A lysine on one helix of the target offered a binder two kinds of contact: a charged tip for a salt bridge and a hydrocarbon stem to lie against. The target was an exonuclease domain-containing protein from Pseudomonadota, and the binder was a 126-residue nanobody. None of these nanobodies was made or assayed, so every structure and binding outcome here is a computed prediction.

Target sequence: MYSNDRSGHEWVPVILDIEASGFGRGSYPVEIGFALPDGSVHCTLIRPQEHWTHWSEQAARLHKITRESLFESGKPCHEVARWLNQHLRGHIVYSDAWGHDLSWLGALFEEAQAPQLFRLEALATVLSDEQMKHWSSTRQRILDKLQLDRHRASTDARVIQLTYLFSRPGSGRQIEEGV

Starting nanobody: QVQLVESGGGLVQAGGSLRLSCAASGRDFDFYAFGWFRQAPGKEREIVGAIRLIYNTTYYADSVRGRVTISRDYAQNTVYLQMNSLKPEDTAVYYCAAALFTPVIDHLKPEDFNYWGQGTQVTVSS

Numbering runs sequentially along each chain and follows no antibody scheme. In the starting model that lysine, target Lys145, and nearby Arg141 formed salt bridges with binder Asp28 in CDR1, the first of the three binding loops. Binder Phe31 lay on a largely nonpolar helical surface, while Tyr55 in CDR2 reached toward target Gln161. Substitutions always refer to the binder, and each candidate was compared with the parent sequence, the best design up to that point.

## Candidate 1

The first candidate was Asp28Tyr + Asp30Glu + Phe31Tyr + Tyr55Thr. Asp28 had made the salt bridges, Asp30 and Phe31 had both touched target Phe166, and Tyr55 had hydrogen-bonded to target Gln161. Predicted binding was greatly reduced, and no reliable pose emerged. Losing a charge and an aromatic ring together could explain this, though no single substitution could be blamed.

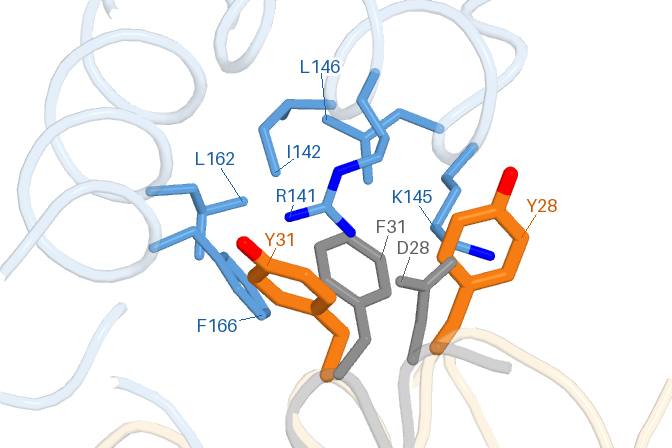
Phe31Tyr and Asp28Tyr are overlaid on the parent pose near target Arg141, Lys145 and Phe166, with old side chains gray, new ones orange and target residues blue. The close-ups each come from a single predicted structure, whose polar contacts are dashed; the description keeps to bonds found in a majority of the models.

## Candidate 2

Next came Asp28Tyr + Leu53Gln + Ile54Phe + Phe101Ile. On the target, Asp28 had paired with Arg141 and Lys145, Leu53 had grazed His9, Ile54 had rested on Leu165 and Phe166, and Phe101 had met Leu146. This candidate was predicted to bind far worse and could not be placed with confidence. The missing carboxylate was one plausible cause, and extra bulk at position 54 another.

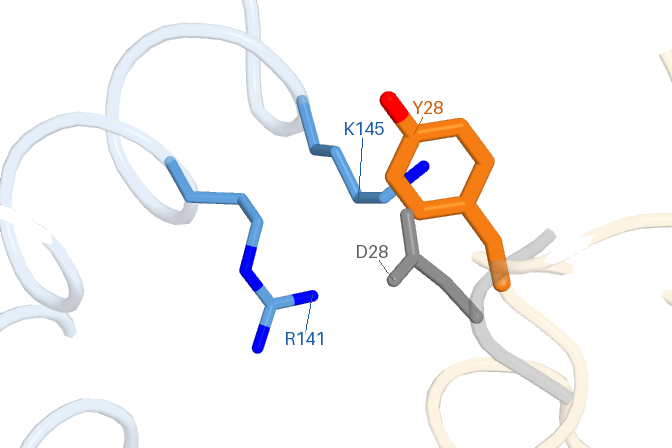
Asp28Tyr is overlaid on the parent pose beside target Arg141 and Lys145.

## Candidate 3

Ile54Val + Thr57Ser + Phe101Asn + Thr102Tyr altered CDR2 and CDR3. Ile54 had contacted target Leu165 and Phe166, and Phe101 target Leu146, whereas neither threonine had a steady partner. Predicted binding was improved, and all four substitutions entered the parent sequence.

In a shifted pose, Val54 kept the isoleucine's contacts and added a backbone hydrogen bond to target Arg168, while binder Phe31 reached target Arg141. Asn101 and Tyr102 only brushed target Arg158, the tyrosine also grazing Leu162. The smaller valine may have let CDR2 settle against the helix, but the gain belonged to the set.

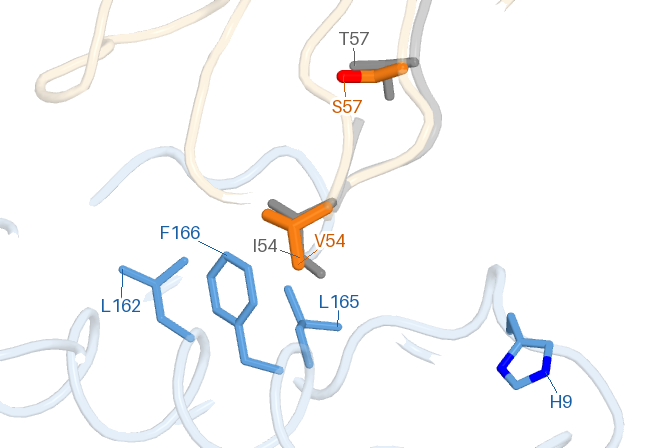
Ile54Val and Thr57Ser are shown with target His9, Leu162, Leu165 and Phe166.

## Candidate 4

Asp28Tyr, now alone, replaced the aspartate that paired with target Arg141 and Lys145. It was expected to hurt badly, and the model found no dependable pose. A neutral, bulky ring cannot form salt bridges, so this positively charged patch probably favored a compact acid.

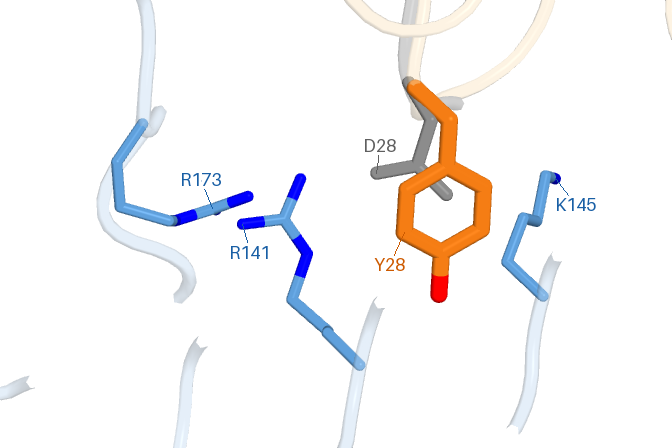
Asp28Tyr is superimposed on the parent pose near target Arg141, Lys145 and Arg173.

## Candidate 5

Tyr55Ala changed a residue that lay against target Val12, Asp38, Gly39, Gln161, Leu162 and Leu165 and hydrogen-bonded to the glutamine. Predicted binding was sharply reduced, leaving no trustworthy pose. The tyrosine had spanned loop, strand and helix residues of the target, a space that a methyl group presumably could not fill.

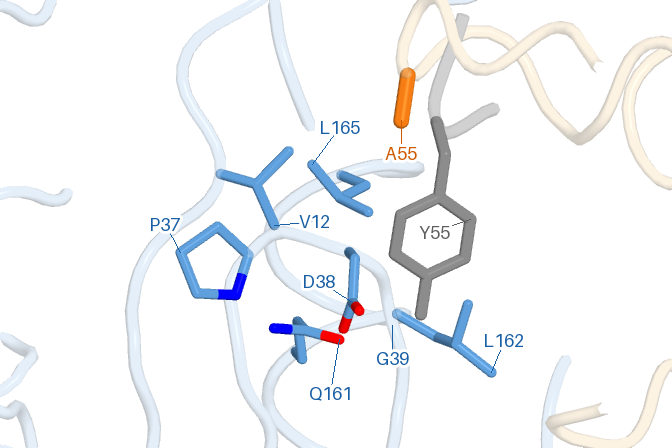
Tyr55Ala is overlaid on the parent pose among target Val12, Asp38, Gln161 and Leu165.

## Candidate 6

Asp28Glu + Asp30Arg + Phe31Tyr + Tyr55Asp changed the salt-bridging aspartate, two residues resting on target Phe166, and the tyrosine beside target Gln161. The candidate was predicted to bind far worse, with no credible placement. An aspartate at position 55 would have faced nonpolar side chains and the like charge of target Asp38, although the other substitutions may have contributed.

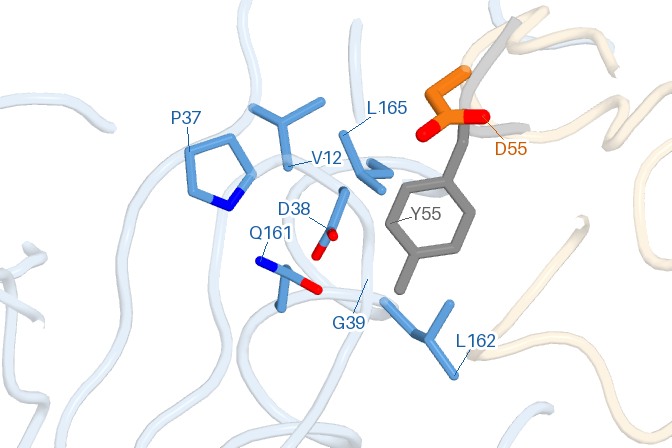
Tyr55Asp is laid onto the parent pose near target Asp38, Gln161, Leu162 and Leu165.

## Candidate 7

Leu100Ile + His107Glu lay within CDR3. Leu100 had leaned on target Lys145 and Leu146, and His107 had no regular target contact. Predicted binding was reduced. Ile100 only skimmed those two residues, Glu107 found no partner, and binder Phe31 lost target Ile142, though binder Tyr102 gained a backbone hydrogen bond to target Arg158. Looser packing in this particular background may have outweighed the new bond.

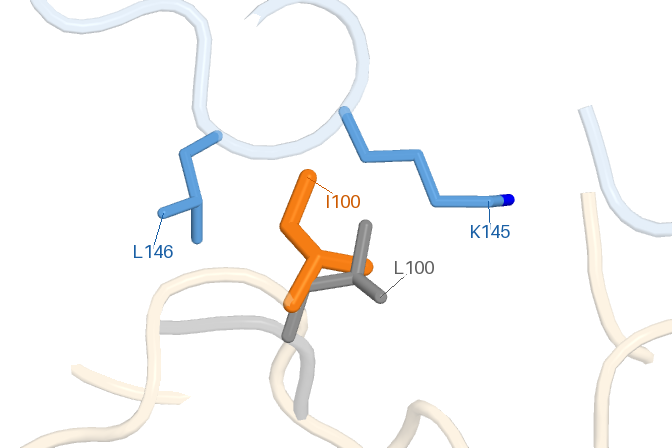
Leu100Ile is shown beside target Lys145 and Leu146.

## Candidate 8

Tyr55Ser exchanged the ring between target Val12, Gly39 and Leu162, hydrogen-bonded to Gln161, for a small polar side chain. The change was expected to hurt severely, and the pose became uncertain. Serine kept a hydroxyl but probably had neither the reach for target Gln161 nor the surface to replace the ring.

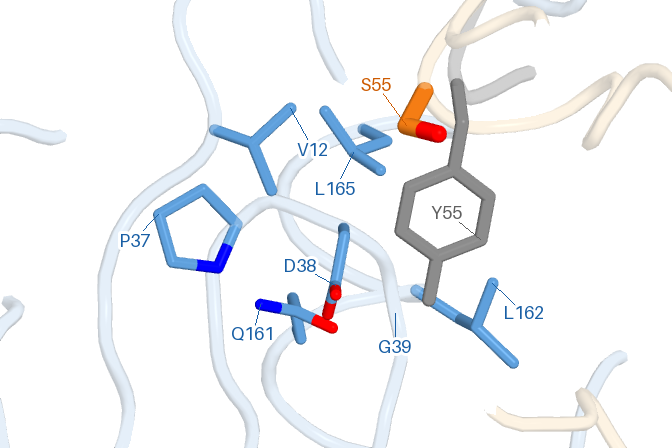
Tyr55Ser is shown among target Val12, Gly39, Gln161 and Leu162.

## Candidate 9

In Tyr32Leu + His107Glu, the old tyrosine had only grazed target Lys145, and the histidine had no steady contact. Predicted binding was greatly reduced, with no reliable pose. Such sparse contacts did not explain the loss; Tyr32 may have supported the shape of the binder's own loops.

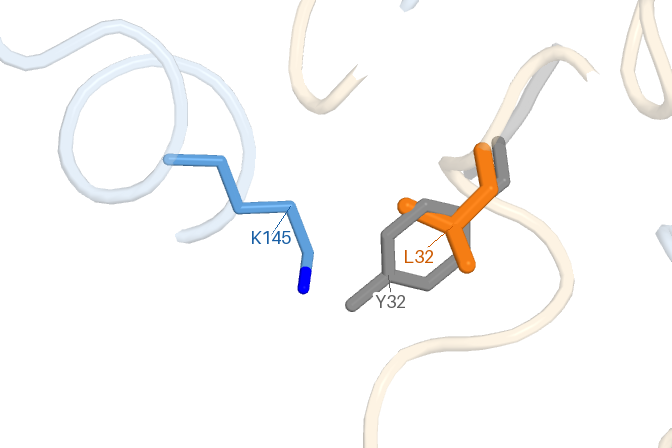
Tyr32Leu is shown next to target Lys145.

## Candidate 10

This candidate was Asn56Gly + Leu100Arg + Tyr102Phe + Val104Pro. On the target, Leu100 had contacted Lys145 and Leu146, and Val104 had met Ser40; Asn56 had brushed Glu10, and Tyr102 had brushed Arg158 and Leu162. It was predicted to bind worse.

The pose moved and Phe102 settled onto target Leu162 and Phe166, but Arg100 and Pro104 held no steady contacts, and binder Phe31 lost target Arg141. Gly56 still brushed target Glu10. An arginine was plausibly a poor neighbor for the target's positive Lys145.

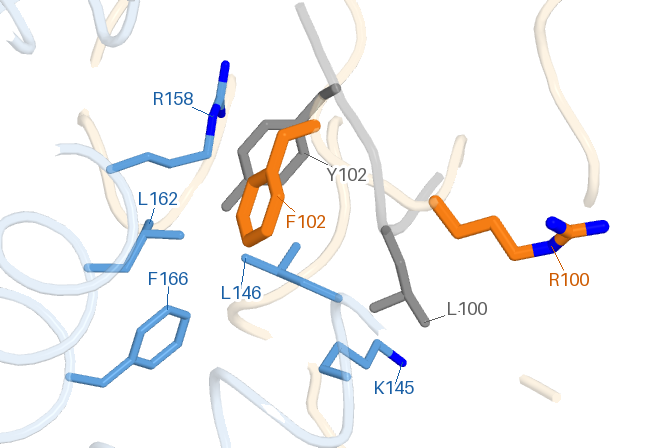
Tyr102Phe and Leu100Arg are shown with target Lys145, Leu146, Leu162 and Phe166.

## Candidate 11

Asp28Glu + Tyr55Arg + Tyr102Arg + Val104Ile involved all three loops. Asp28 had supplied the salt bridges, Tyr55 the bond to target Gln161, Tyr102 a light touch on target Arg158, and Val104 a contact with target Ser40. Predicted binding was much reduced, and no pose could be trusted. Losing Tyr55 may have sufficed, so the result said little about glutamate at position 28.

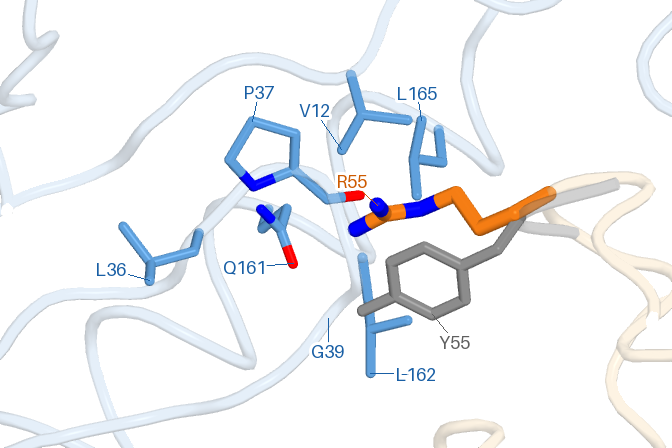
Tyr55Arg is overlaid on the parent pose near target Val12, Leu36, Gln161 and Leu165.

## Candidate 12

Asp30Ser + Asn56Phe + Asn101Gln + Tyr102Trp replaced one residue lying on target Phe166 and three that lightly touched target Glu10, Arg158 or Leu162. Together they were expected to hurt greatly, and the binder could not be positioned reliably. Three side chains grew, so crowding was possible, but the contacts identified no clear cause.

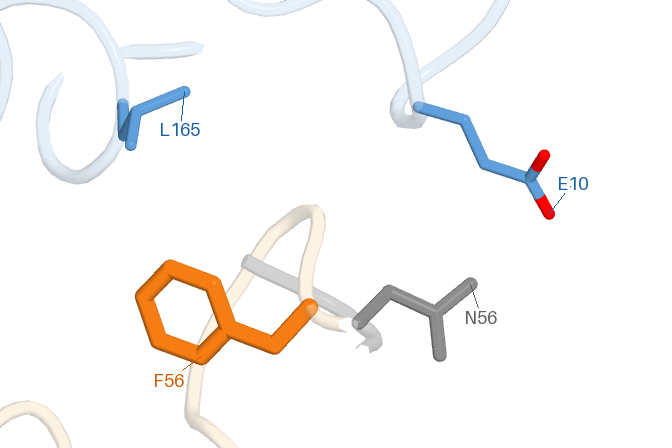
Asn56Phe is superimposed on the parent pose with target Glu10 and Leu165.

## Candidate 13

Phe31Leu + Ala33Thr + Phe34Val + Leu100Ile followed. Phe31 had touched target Arg141, Ile142, Lys145 and Phe166, and Leu100 target Lys145 and Leu146; Ala33 and Phe34 had no steady target contact. The candidate was predicted to bind better and became the parent sequence.

As the pose shifted, Leu31 kept all of those partners except Arg141. Ile100 lay against target Leu146 and Gln147, its backbone hydrogen-bonding to that of Gln147. Binder Asp28 gained target Phe166, binder Tyr32 gained target Leu146, and binder Arg52 moved its hydrogen bond from the target's Asp38 backbone to that of Gly39. Since Ile100 had made little contact in candidate 7, the CDR1 changes probably helped seat it, even though Thr33 and Val34 stayed off the target.

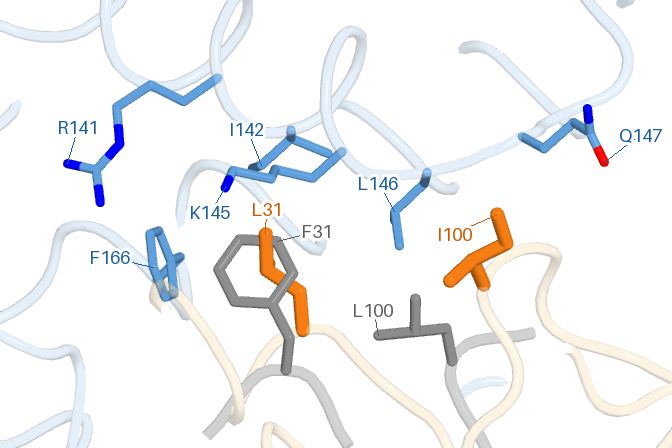
Phe31Leu and Leu100Ile are shown with target Ile142, Lys145, Leu146, Gln147 and Phe166.

## Candidate 14

His107Glu + Lys109Arg changed two CDR3 residues without steady target contacts. Predicted binding was improved, and both were carried forward. Neither new side chain engaged the target, but binder Arg52 and Ser57 each gained a hydrogen bond to the backbone of target Asp38. The effect appeared indirect and, given candidates 7 and 9, could not be assigned to Glu107 alone.

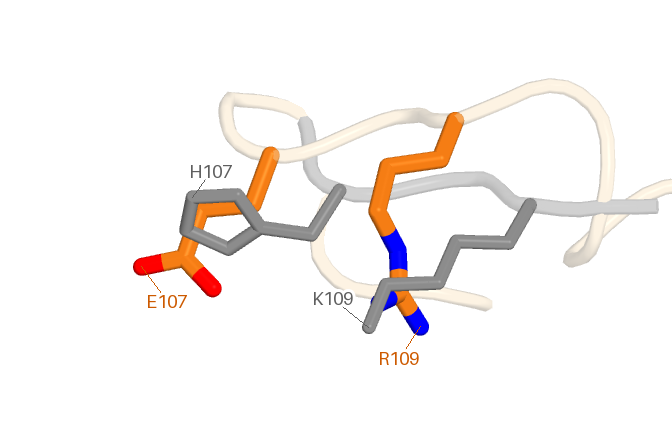
His107Glu and Lys109Arg are shown with no target residue close enough to draw.

## Candidate 15

Next was Asp30Pro + Arg52Pro + Tyr55Ile + Asn101Ser. On the target, Asp30 had touched Phe166 and paired with Arg173, Arg52 had bonded to the Asp38 backbone, Tyr55 had bonded to Gln161, and Asn101 had grazed Leu148. This candidate was predicted to bind far worse and lacked a convincing pose. Isoleucine offered no ring or hydroxyl, and the two prolines may also have distorted their loops.

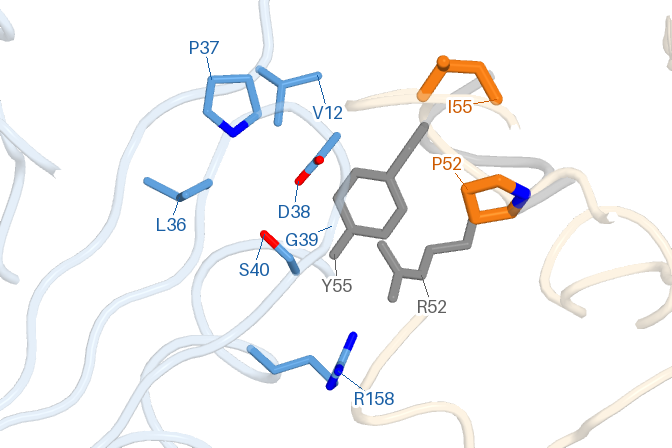
Tyr55Ile and Arg52Pro are laid onto the parent pose near target Val12, Asp38, Gly39 and Arg158.

## Candidate 16

Leu53Ile moved the branch point of a CDR2 side chain that had no steady target contact. It was expected to help and joined the parent sequence. Ile53 made no steady contact either, so the interface did not explain the gain. Branching nearer the backbone might have steadied the loop carrying binder Arg52 and Tyr55.

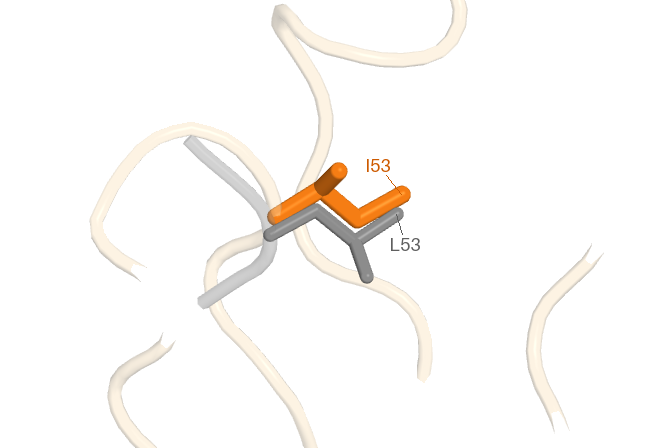
Leu53Ile is shown with no target residue in drawing range.

## Candidate 17

Leu31Ile + Val54Ala + Tyr55Gly + Asn101Gln changed two residues resting on target Phe166, the tyrosine beside target Gln161, and an asparagine brushing target Gln147 and Leu148. Predicted binding was greatly reduced, and the placement was unreliable. Stripping side-chain surface from positions 54 and 55 was the likely cause, consistent with the single substitutions at Tyr55.

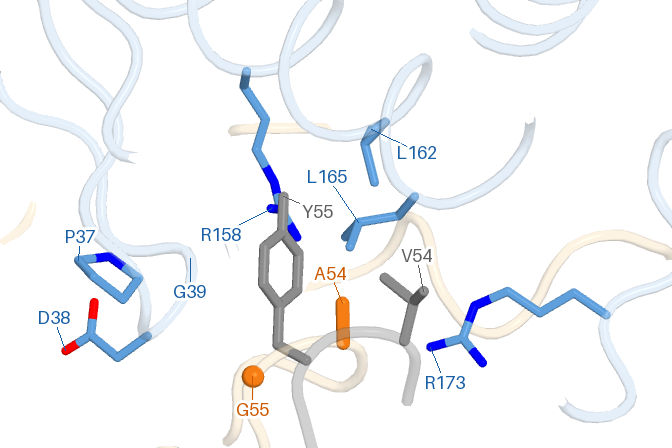
Tyr55Gly and Val54Ala are shown with target Asp38, Gly39, Leu162 and Leu165.

## Candidate 18

Asn56Gly + Asn114Asp replaced two asparagines with no regular target partner. Predicted binding was essentially unchanged, and the parent sequence was retained. Neither new residue made steady contact. Elsewhere, binder Asp28 and Leu31 gained target Glu176 and Ile175, respectively, and binder Arg72 approached the like charge of target Arg173. The salt bridge to target Arg141, the backbone bond to target Gln147 and binder Tyr32's contact with target Leu146 disappeared. Gains and losses may have roughly cancelled.

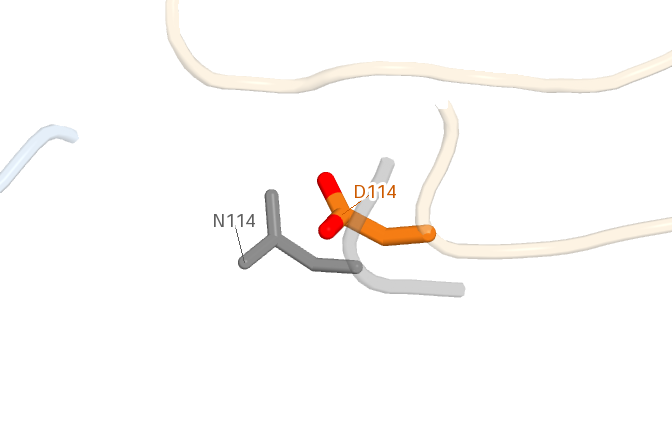
Asn114Asp is shown with no target residue near enough to appear.

## The resulting design

Candidate 16 was the best overall and was predicted to bind far better than the start, with a confidently modelled interface. It carried Phe31Leu + Ala33Thr + Phe34Val + Leu53Ile + Ile54Val + Thr57Ser + Leu100Ile + Phe101Asn + Thr102Tyr + His107Glu + Lys109Arg.

Final nanobody: QVQLVESGGGLVQAGGSLRLSCAASGRDFDLYTVGWFRQAPGKEREIVGAIRIVYNSTYYADSVRGRVTISRDYAQNTVYLQMNSLKPEDTAVYYCAAAINYPVIDELRPEDFNYWGQGTQVTVSS

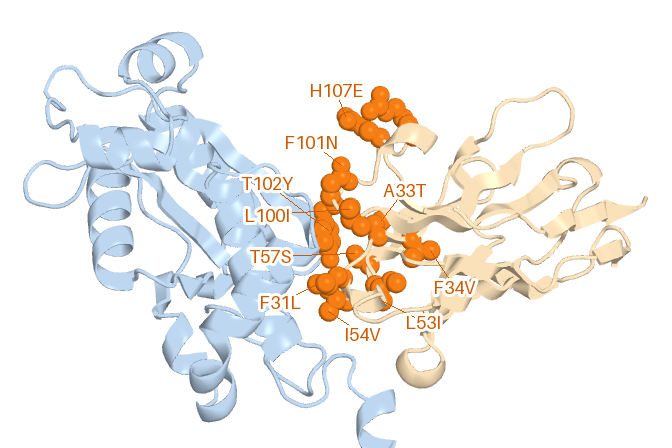
The final complex is shown with the target pale blue, the binder pale orange and side chains that differ from the start as orange spheres.

The predictions most clearly favored two binder residues: a tyrosine at 55, lying among target Val12, Gly39, Leu162 and Leu165 while hydrogen-bonding to Gln161, and an aspartate at 28, facing target Arg141 and Lys145.

Around them, the favored design placed modest aliphatic side chains at 31, 54 and 100, against target Lys145, Leu146, Leu165 and Phe166. Binder Tyr32 and Tyr102 also met target Leu146, with Tyr102 extending to target Leu148, Arg158 and Leu162, while binder Arg52 and Ser57 hydrogen-bonded to the target's Asp38 backbone. These preferences were less certain because none was tested alone. Away from direct contact, the predictions favored isoleucine at 53 and the pairing of Glu107 with Arg109.

They argued against shrinking or otherwise replacing Tyr55 and against trading the charge at 28 for an aromatic ring. More tentatively, they disfavored arginine at 100, loss of the ring at 32, and enlarging several peripheral side chains at once.